# Fitting a nanobody to a DUF433 domain

How can a binder cover a patch where aromatic rings and a methionine lie among charges of both signs? It has to shield the oily groups from water while giving any buried polar group a partner. That is the problem at this site on a bacterial DUF433 domain-containing protein, and the binder here is a nanobody.

All structures and binding effects below are computed, not measured.

Target sequence: MKYVHPRYPRITIDPDVCTGKPCIRGIRFPVTSLLAYLSSGMTYEALLTEFPFLEREDILEALSFSSEMLHENFFRFKKQLNNEVFA

Starting nanobody: QVQLVESGGSLVQPGGSLRLSCAASGRTFGLYAMGWFRQAPGKEREFVAAISSSGGSTNYADSAKGRFTLSRDNTKNTVYLQMNSLKPDDTAVYYCAAAPFDFDLDDERNYFYWGQGTQVTVSS

Backbone model:
Amino acid sequence: MKYVHPRYPRITIDPDVCTGKPCIRGIRFPVTSLLAYLSSGMTYEALLTEFPFLEREDILEALSFSSEMLHENFFRFKKQLNNEVFA
Amino acid sequence: QVQLVESGGSLVQPGGSLRLSCAASGRTFGLYAMGWFRQAPGKEREFVAAISSSGGSTNYADSAKGRFTLSRDNTKNTVYLQMNSLKPDDTAVYYCAAAPFDFDLDDERNYFYWGQGTQVTVSS
């Protein structure tokens, strides 16, 4: 079943595309691969040149999506830890 | 962007050996996993072998296991496919391809850049 997050319309999750990893606009290009290229030091311009199907807005939205996912996991993890301490 | 050029395709007798090379242009070669695919006349293109971007992991189709060895030299931007114990069924055009990540490398849809192919013919 294909899923598009309501706040991140460029991020798609489709089991038939890269085994359900979050991808850019249904393209076989995962958010995690985009993050890996950025973390290796590629500039936005270099990334857009290397992968012409990407748009600058894709990069920005992927970063926002990743930030949201990291925040959500931290909050869930923090709540679990607090419950264990008081149990 | 990367451009890929295969070489080394030839006519060989059954049981023979052949080494294919794939030369890549561009400064980003080391970021790509590399794969070899082949297409025999009248058949669909099929996976042969793939190597991760670092060279630390290789994957082979069942038809290639034990006979073919894939390696890469990131300082020369080149991938090598050593083919031993060749059979007539190995006759095909062999294509080199590059993928921007290291997973599901047997799926040709994950490869963004392709060479023009090199012909391998195994016949007595």
């Amino acid at each position: 079943m294909k899923y598009v997050h309501p706040r991140y319309p460029r991020i798609t999750i489709d089991p038939d595309v890269c085994t359900g990893k979050p991808c850019i606009r249904g393209i076989r290009f995962p958010v995690t691969s985009l993050l890996a290229y950025l973390s290796s030091g590629m500039t936005y311009e270099a990334l857009l040149t290397e992968f012409p199907f990407l748009e600058r807005e894709d990069i920005l939205e992927a970063l926002s999506f990743s930030s949201e996912m990291l925040h959500e996991n931290f909050f869930r993890f923090k709540k679990q830890l607090n419950n264990e301490v008081f149990a | 962007q990367v451009q890929l050029v295969e070489s080394g395709g030839s006519l060989v007798q059954p049981g023979g050996s052949l080494r294919l090379s794939c030369a890549a242009s561009g400064r980003t070669f080391g970021l790509y996993a590399m794969g070899w695919f082949r297409q025999a006349p009248g058949k669909e293109r099929e996976f042969v072998a793939a190597i991760s971007s670092s060279g630390g992991s290789t994957n082979y189709a069942d038809s290639a296991k034990g006979r073919f060895t894939l390696s890469r030299d990131n300082t020369k931007n080149t991938v090598y496919l050593q083919m031993n114990s060749l059979k007539p069924d190995d006759t095909a055009v062999y294509y080199c391809a590059a993928a921007p990540f290291d997973f599901d490398l047997d799926d040709e849809r994950n490869y963004f850049y392709w060479g023009q192919g090199t012909q391998v013919t195994v016949s007595s």

Numbering runs sequentially along each chain and follows no antibody scheme. Every replacement is made in the nanobody, on the best design so far, called the incumbent. The starting design has no reliable predicted pose on the target.

## Proline 100 to lysine

Pro100 lies in CDR3, the third binding loop, and its contacts are unknown at this stage. When binding is assessed, the lysine variant is predicted to bind less strongly than the incumbent. It has no dependable pose either, so contacts cannot explain the difference. The starting design stays.

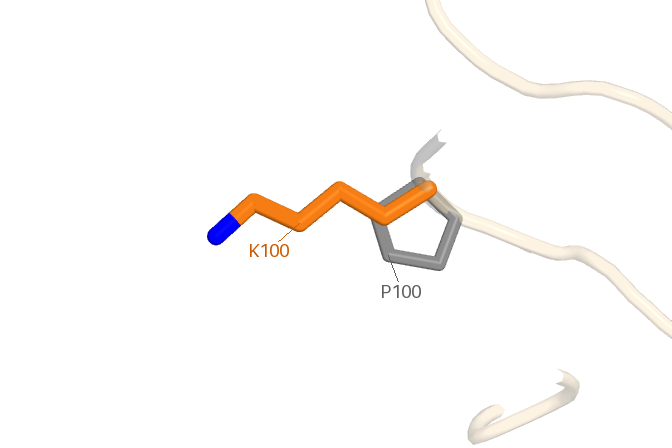
Proline 100 to lysine, with the old binder laid onto the new pose, shows the old side chain in gray and the new in orange; target residues, blue in these close-ups, are too distant to draw. Each close-up shows one of several predicted models, with close polar atoms joined by dashes; the text counts only contacts that most of the models share.

## Aspartate 102 to glutamate and phenylalanine 112 to histidine

Neither of these CDR3 residues has known contacts yet. In the model, the double variant looks like a better binder, and it becomes the incumbent.

A pose now emerges. His112 hydrogen-bonds to the backbone of the target's Arg28 and rests against its Phe29 and Phe53, while Glu102 makes no lasting contact. Histidine may suit this spot because it adds hydrogen-bonding nitrogens to a flat ring, although the paired replacements cannot be credited separately.

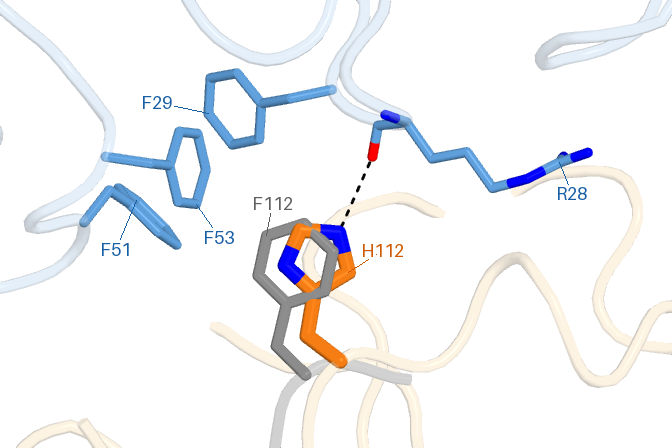
Phenylalanine 112 to histidine is shown with the target's Arg28, Phe29, Phe51 and Phe53.

## Phenylalanine 101 to tyrosine

Phe101, in CDR3, leans on the target's Pro30. Checked in silico, tyrosine looks like a downgrade and is set aside. The pose becomes uncertain. Tyrosine adds only a hydroxyl, so the site may lack room or a partner for that group.

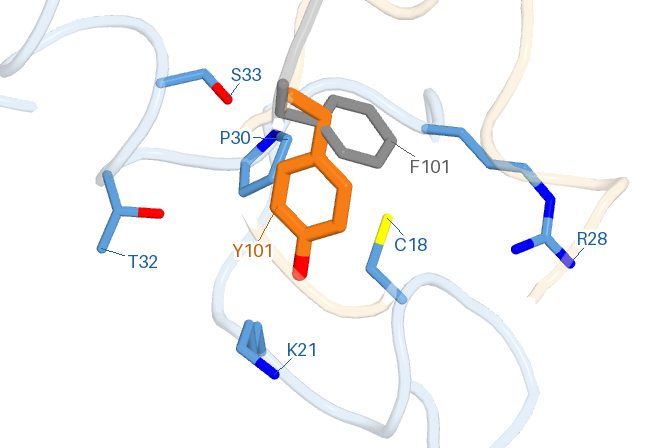
Phenylalanine 101 to tyrosine is shown with target residues including Arg28, Pro30 and Ser33.

## Proline 100 to methionine

In the incumbent, Pro100 nestles against the target's Phe29, Tyr37 and Phe51, and its backbone hydrogen-bonds to Tyr37. Swap in methionine and the design is predicted to be a much weaker binder, with no reliable pose. Proline stays. Since both a charged and an oily flexible chain fare worse, its compact ring and restraint on the backbone probably matter.

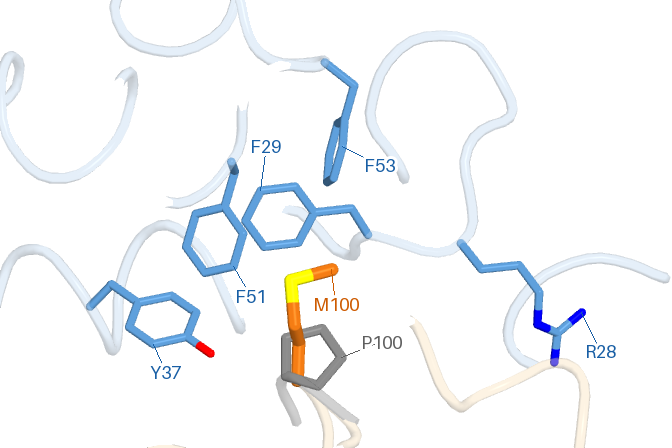
Proline 100 to methionine is shown with target residues including Phe29, Tyr37 and Phe51.

## Phenylalanine 101 to isoleucine

This design returns to the ring that touches the target's Pro30. The computation suggests that isoleucine is a large improvement, and it is carried forward.

Ile101 contacts both Pro30 and Arg28 of the target. The nanobody's Asp107 gains a salt bridge to Arg28, and the backbone hydrogen bond of Pro100 moves from the target's Tyr37 to its Ser33. A smaller, branched side chain may let the loop settle better than either aromatic ring does.

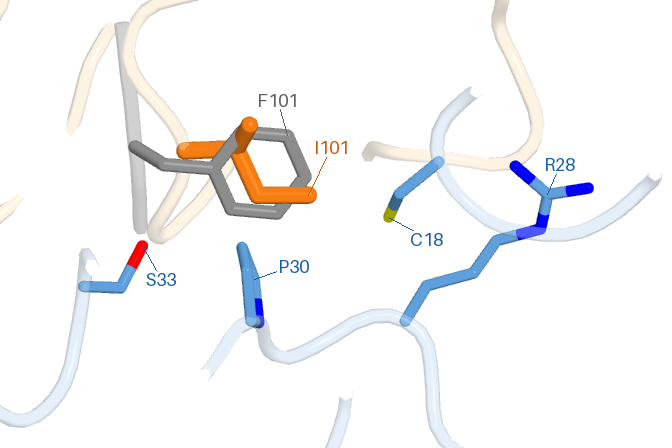
Phenylalanine 101 to isoleucine is shown with the target's Cys18, Arg28, Pro30 and Ser33.

## Leucine 31 to glutamate

Leu31, in CDR1, lies against the target's Tyr37, Met42 and Glu50, with a backbone hydrogen bond to Tyr37. The glutamate variant is predicted to bind far less strongly than the incumbent and is discarded. No clear pose remains. The likely cost is twofold: oily contact is lost, and a negative charge arrives beside Glu50.

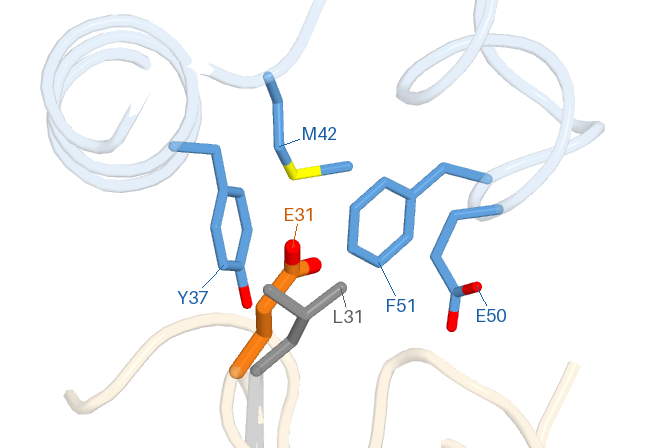
Leucine 31 to glutamate, laid onto the earlier design's pose, is shown with the target's Tyr37, Met42, Glu50 and Phe51.

## Tyrosine 32 to aspartate

The nanobody's Tyr32, also in CDR1, hydrogen-bonds to the target's Glu50 and presses against Glu50 and Phe51. The aspartate variant looks like a far worse binder in the model, so tyrosine stays. The pose is again unresolved. Aspartate offers neither a ring nor a hydroxyl donor, and it would probably repel Glu50.

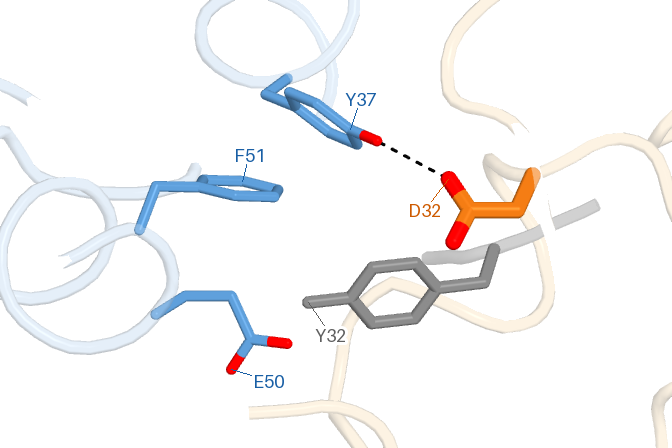
Tyrosine 32 to aspartate is shown with the target's Tyr37, Glu50 and Phe51.

## Aspartate 107 to glycine

Asp107, in CDR3, forms the salt bridge with the target's Arg28. Checked in silico, glycine looks like a major downgrade and is not kept.

Gly107 has no steady contact. Ile101 also loses the target's Arg28, and the nanobody's Phe103 loses the target's Cys18. The charge pair probably anchors the loop, though glycine's flexibility could add to the damage.

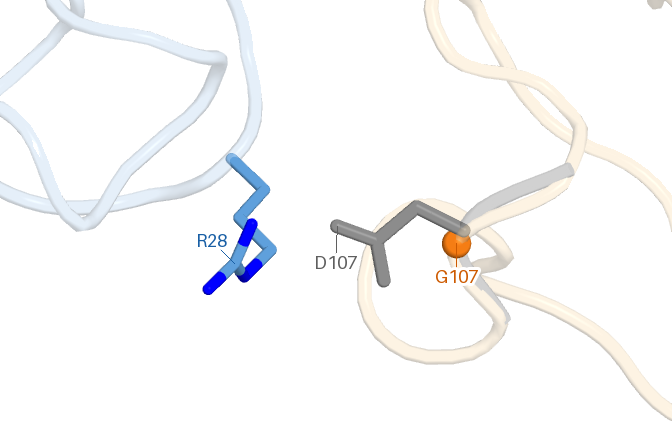
Aspartate 107 to glycine is shown with the target's Arg28.

## Threonine 28 to arginine, leucine 31 to aspartate, phenylalanine 103 to serine and aspartate 104 to glutamate

In CDR1, Thr28 touches and hydrogen-bonds to the target's Glu50, while Leu31 covers its Tyr37 and Met42. In CDR3, Phe103 meets the target's Cys18, Lys21 and Pro30, and Asp104 hydrogen-bonds to its Thr19.

Swap in all four and predicted binding ends up much weaker, leaving the incumbent in place. The pose is unreliable and no single replacement can be blamed, but an acid at position 31 has already fared badly alone.

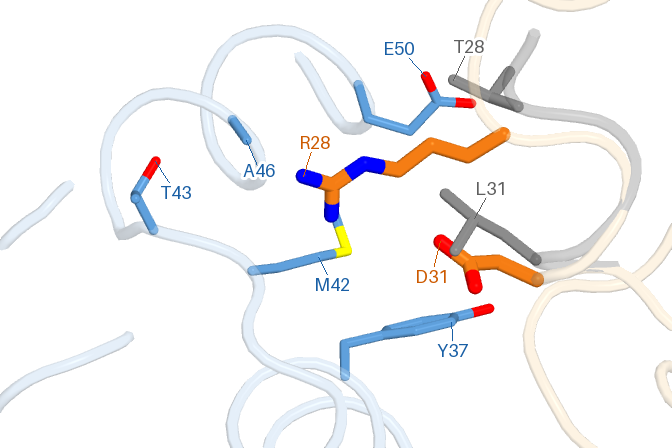
Leucine 31 to aspartate and threonine 28 to arginine, laid onto the earlier design's pose, are shown with target residues including Tyr37, Met42 and Glu50.

## Isoleucine 101 to phenylalanine, phenylalanine 103 to leucine, asparagine 110 to methionine and tyrosine 113 to isoleucine

All four sit in CDR3. Ile101 and Phe103 share the target's Pro30, Asn110 hydrogen-bonds to its Arg28, and Tyr113 only grazes its Glu50.

The model marks this set as a severe setback, and it is dropped. No convincing pose appears. Undoing the favorable isoleucine may be enough to explain this, and methionine also lacks asparagine's polar amide.

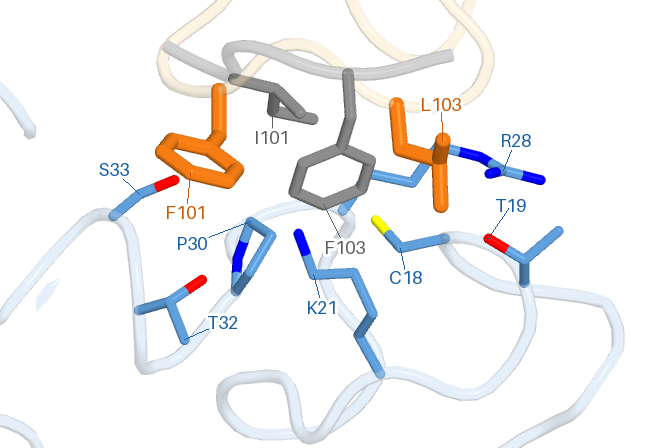
Isoleucine 101 to phenylalanine and phenylalanine 103 to leucine are shown with target residues including Cys18, Lys21, Arg28 and Pro30.

## Isoleucine 101 to phenylalanine, phenylalanine 103 to alanine, arginine 109 to glutamate and histidine 112 to arginine

Besides the two residues on the target's Pro30, this design alters two more in CDR3. Arg109 lies against the target's Arg28 despite their like charges, and His112 bonds to that residue's backbone and touches the target's Phe53.

The variant is predicted to bind far less strongly and is rejected. Its pose is uncertain. Glutamate might be expected to complement Arg28, but any benefit could be masked by the loss of Ile101 and His112.

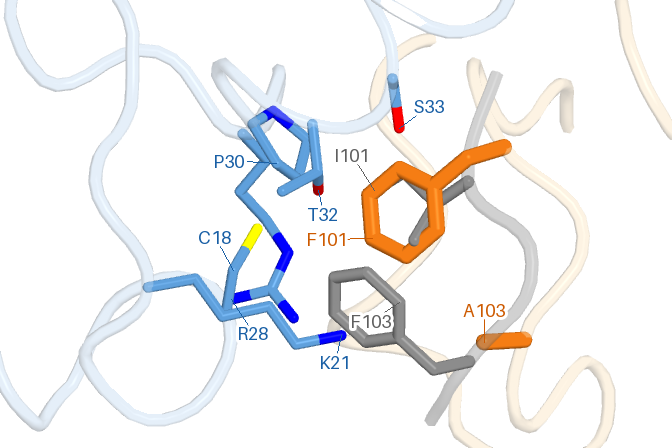
Isoleucine 101 to phenylalanine and phenylalanine 103 to alanine are shown with target residues including Cys18, Lys21, Arg28 and Pro30.

## Serine 52 to threonine

The nanobody's Ser52, in CDR2, has no steady target contact. The modelled variant looks like neither a better nor a worse binder, so the incumbent stays.

Thr52 makes no lasting contact either. Ile101 loses the target's Arg28 and Phe103 its Cys18, which suggests that these contacts matter little. Their loss with glycine 107 was probably secondary to the missing salt bridge.

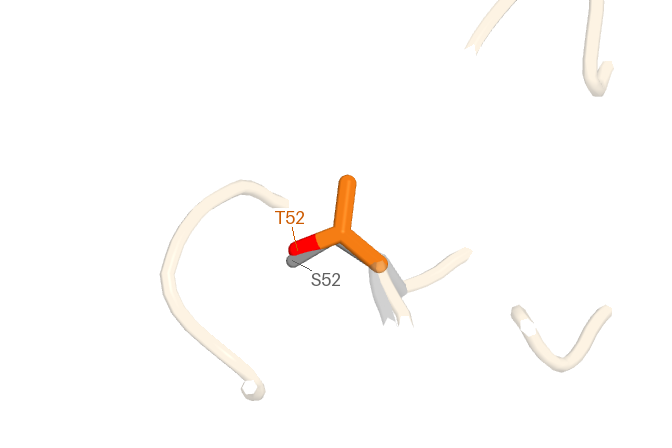
Serine 52 to threonine is shown with no target residue near enough to draw.

## Threonine 28 to glutamine, tyrosine 32 to arginine, phenylalanine 103 to leucine and tyrosine 113 to arginine

The nanobody's Thr28 and Tyr32 both hydrogen-bond to the target's Glu50, which Tyr113 brushes. Phe103 lies by the target's Cys18, Lys21 and Pro30.

Checked in silico, the combination looks like a steep downgrade and is set aside. Without a dependable pose the cause stays open, but offering Glu50 positive charges does not rescue a design that gives up its existing partners.

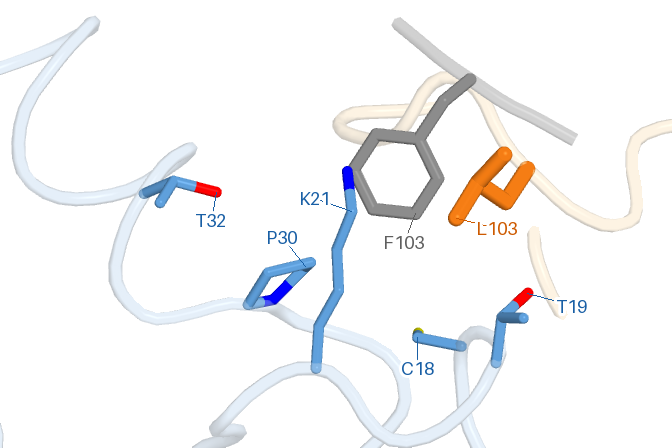
Phenylalanine 103 to leucine is shown with target residues including Cys18, Lys21 and Pro30.

## Serine 54 to aspartate

Ser54, in CDR2, makes no regular contact with the target. Swap in aspartate and predicted binding is about the same, so the incumbent remains. Asp54 is also unengaged, and only the contact between Phe103 and the target's Cys18 disappears. The new charge is probably tolerated because it lies off the interface.

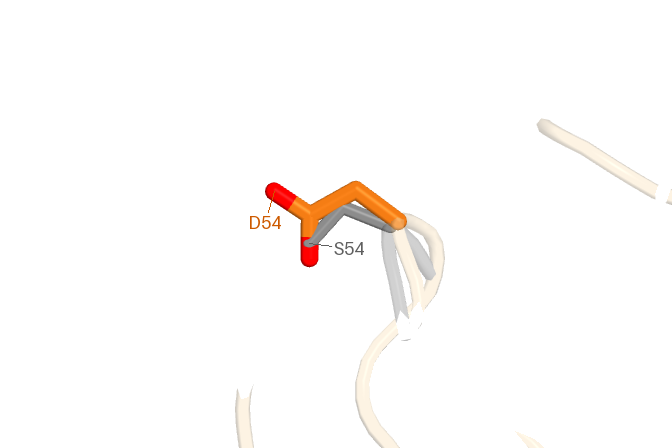
Serine 54 to aspartate is shown with no target residue within drawing range.

## Leucine 31 to asparagine, tyrosine 32 to arginine, asparagine 110 to tryptophan and histidine 112 to phenylalanine

The CDR1 pair covers the target's Tyr37, Met42, Glu50 and Phe51, while both CDR3 residues hydrogen-bond to its Arg28. The prediction is a large setback, and the design is discarded. No trustworthy pose results. Disturbing both contact regions at once is a plausible cause, though their shares cannot be separated.

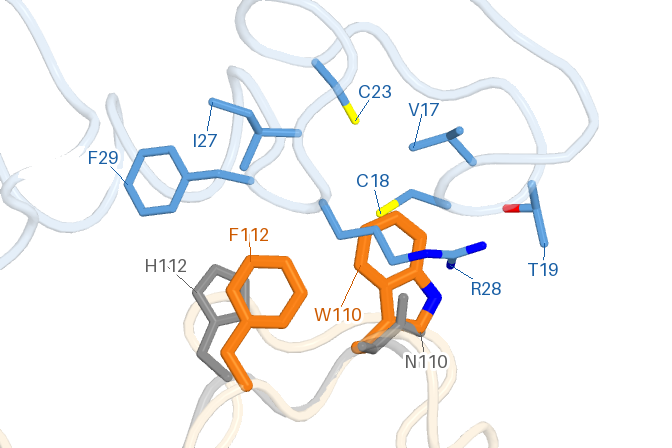
Histidine 112 to phenylalanine and asparagine 110 to tryptophan, laid onto the earlier design's pose, are shown with target residues including Cys18, Arg28 and Phe29.

## Alanine 33 to serine, serine 54 to aspartate, phenylalanine 103 to alanine and arginine 109 to leucine

The nanobody's Ala33, in CDR1, and Ser54 have no steady contacts. Phe103 touches the target's Cys18, Lys21 and Pro30, and Arg109 sits against the like-charged Arg28. This variant is predicted to bind more strongly and becomes the incumbent.

The new residues at 33 and 54 remain unengaged, and Ala103 only skims the target's Ser33. Leu109 keeps the contact with Arg28 without the positive charge. Ile101 leaves Arg28 to rest on the target's Ala36, and its backbone hydrogen-bonds to the target's Ser33 and Tyr37. Pro100 gives up its own bond to Ser33 and its contact with the target's Phe51.

Less repulsion and less bulk may let CDR3 reseat itself, but no replacement earns the credit alone. Alanine 103 also appears in a much poorer design, so its neighbors probably matter.

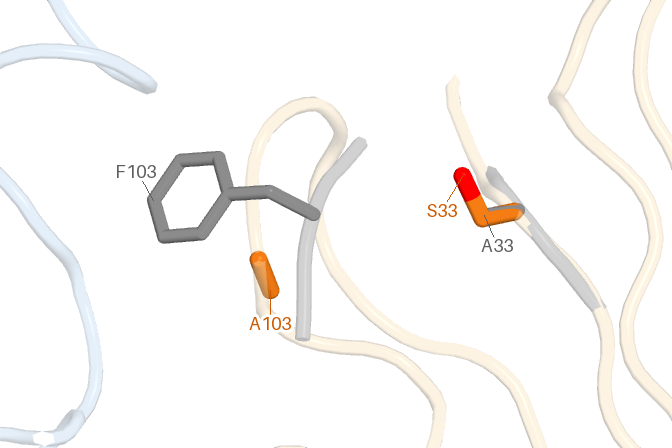
Phenylalanine 103 to alanine and alanine 33 to serine, with the old binder laid onto the new pose, have no target residue close enough to draw.

## The resulting nanobody

This last design is the best overall, predicted to bind far better than the start, although confidence in its interface is only moderate. It carries Ser33, Asp54, Ile101, Glu102, Ala103, Leu109 and His112.

Final sequence: QVQLVESGGSLVQPGGSLRLSCAASGRTFGLYSMGWFRQAPGKEREFVAAISSDGGSTNYADSAKGRFTLSRDNTKNTVYLQMNSLKPDDTAVYYCAAAPIEADLDDELNYHYWGQGTQVTVSS

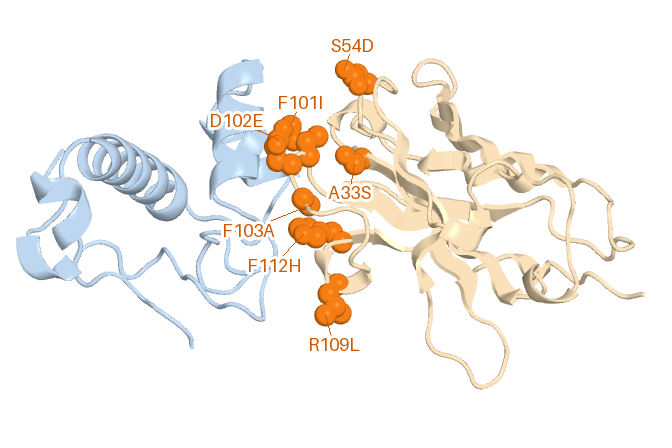
The whole final complex shows the target in pale blue and the nanobody in pale orange, with side chains that differ from the start as orange spheres.

## What this target wants

The predictions favor a binder that surrounds the target's Arg28 with complementary groups: an acid at 107, hydrogen-bonding side chains at 110 and 112, and possibly an uncharged one at 109. Of these, only Asp107 is tested alone.

At the target's Phe29, Ala36 and Tyr37, they favor compact nonpolar residues, namely Pro100 and Ile101. In CDR1, they favor oily Leu31 against the target's Tyr37 and Met42, and Tyr32, whose ring meets the target's Phe51 and which joins Thr28 in hydrogen-bonding to its Glu50.

Further modelled contacts complete the interface. Asp104 pairs with the target's Thr19 and Lys21, Glu102 rests on its Thr32 and Ser33, and framework Gln1 reaches its Thr49, Glu50 and Pro52.

The predictions argue against acids at 31 or 32, long flexible chains at 100, aromatic rings at 101 and glycine at 107. Position 103 can do without its ring in the final setting, and the small replacements tried at 52 and 54 make little difference.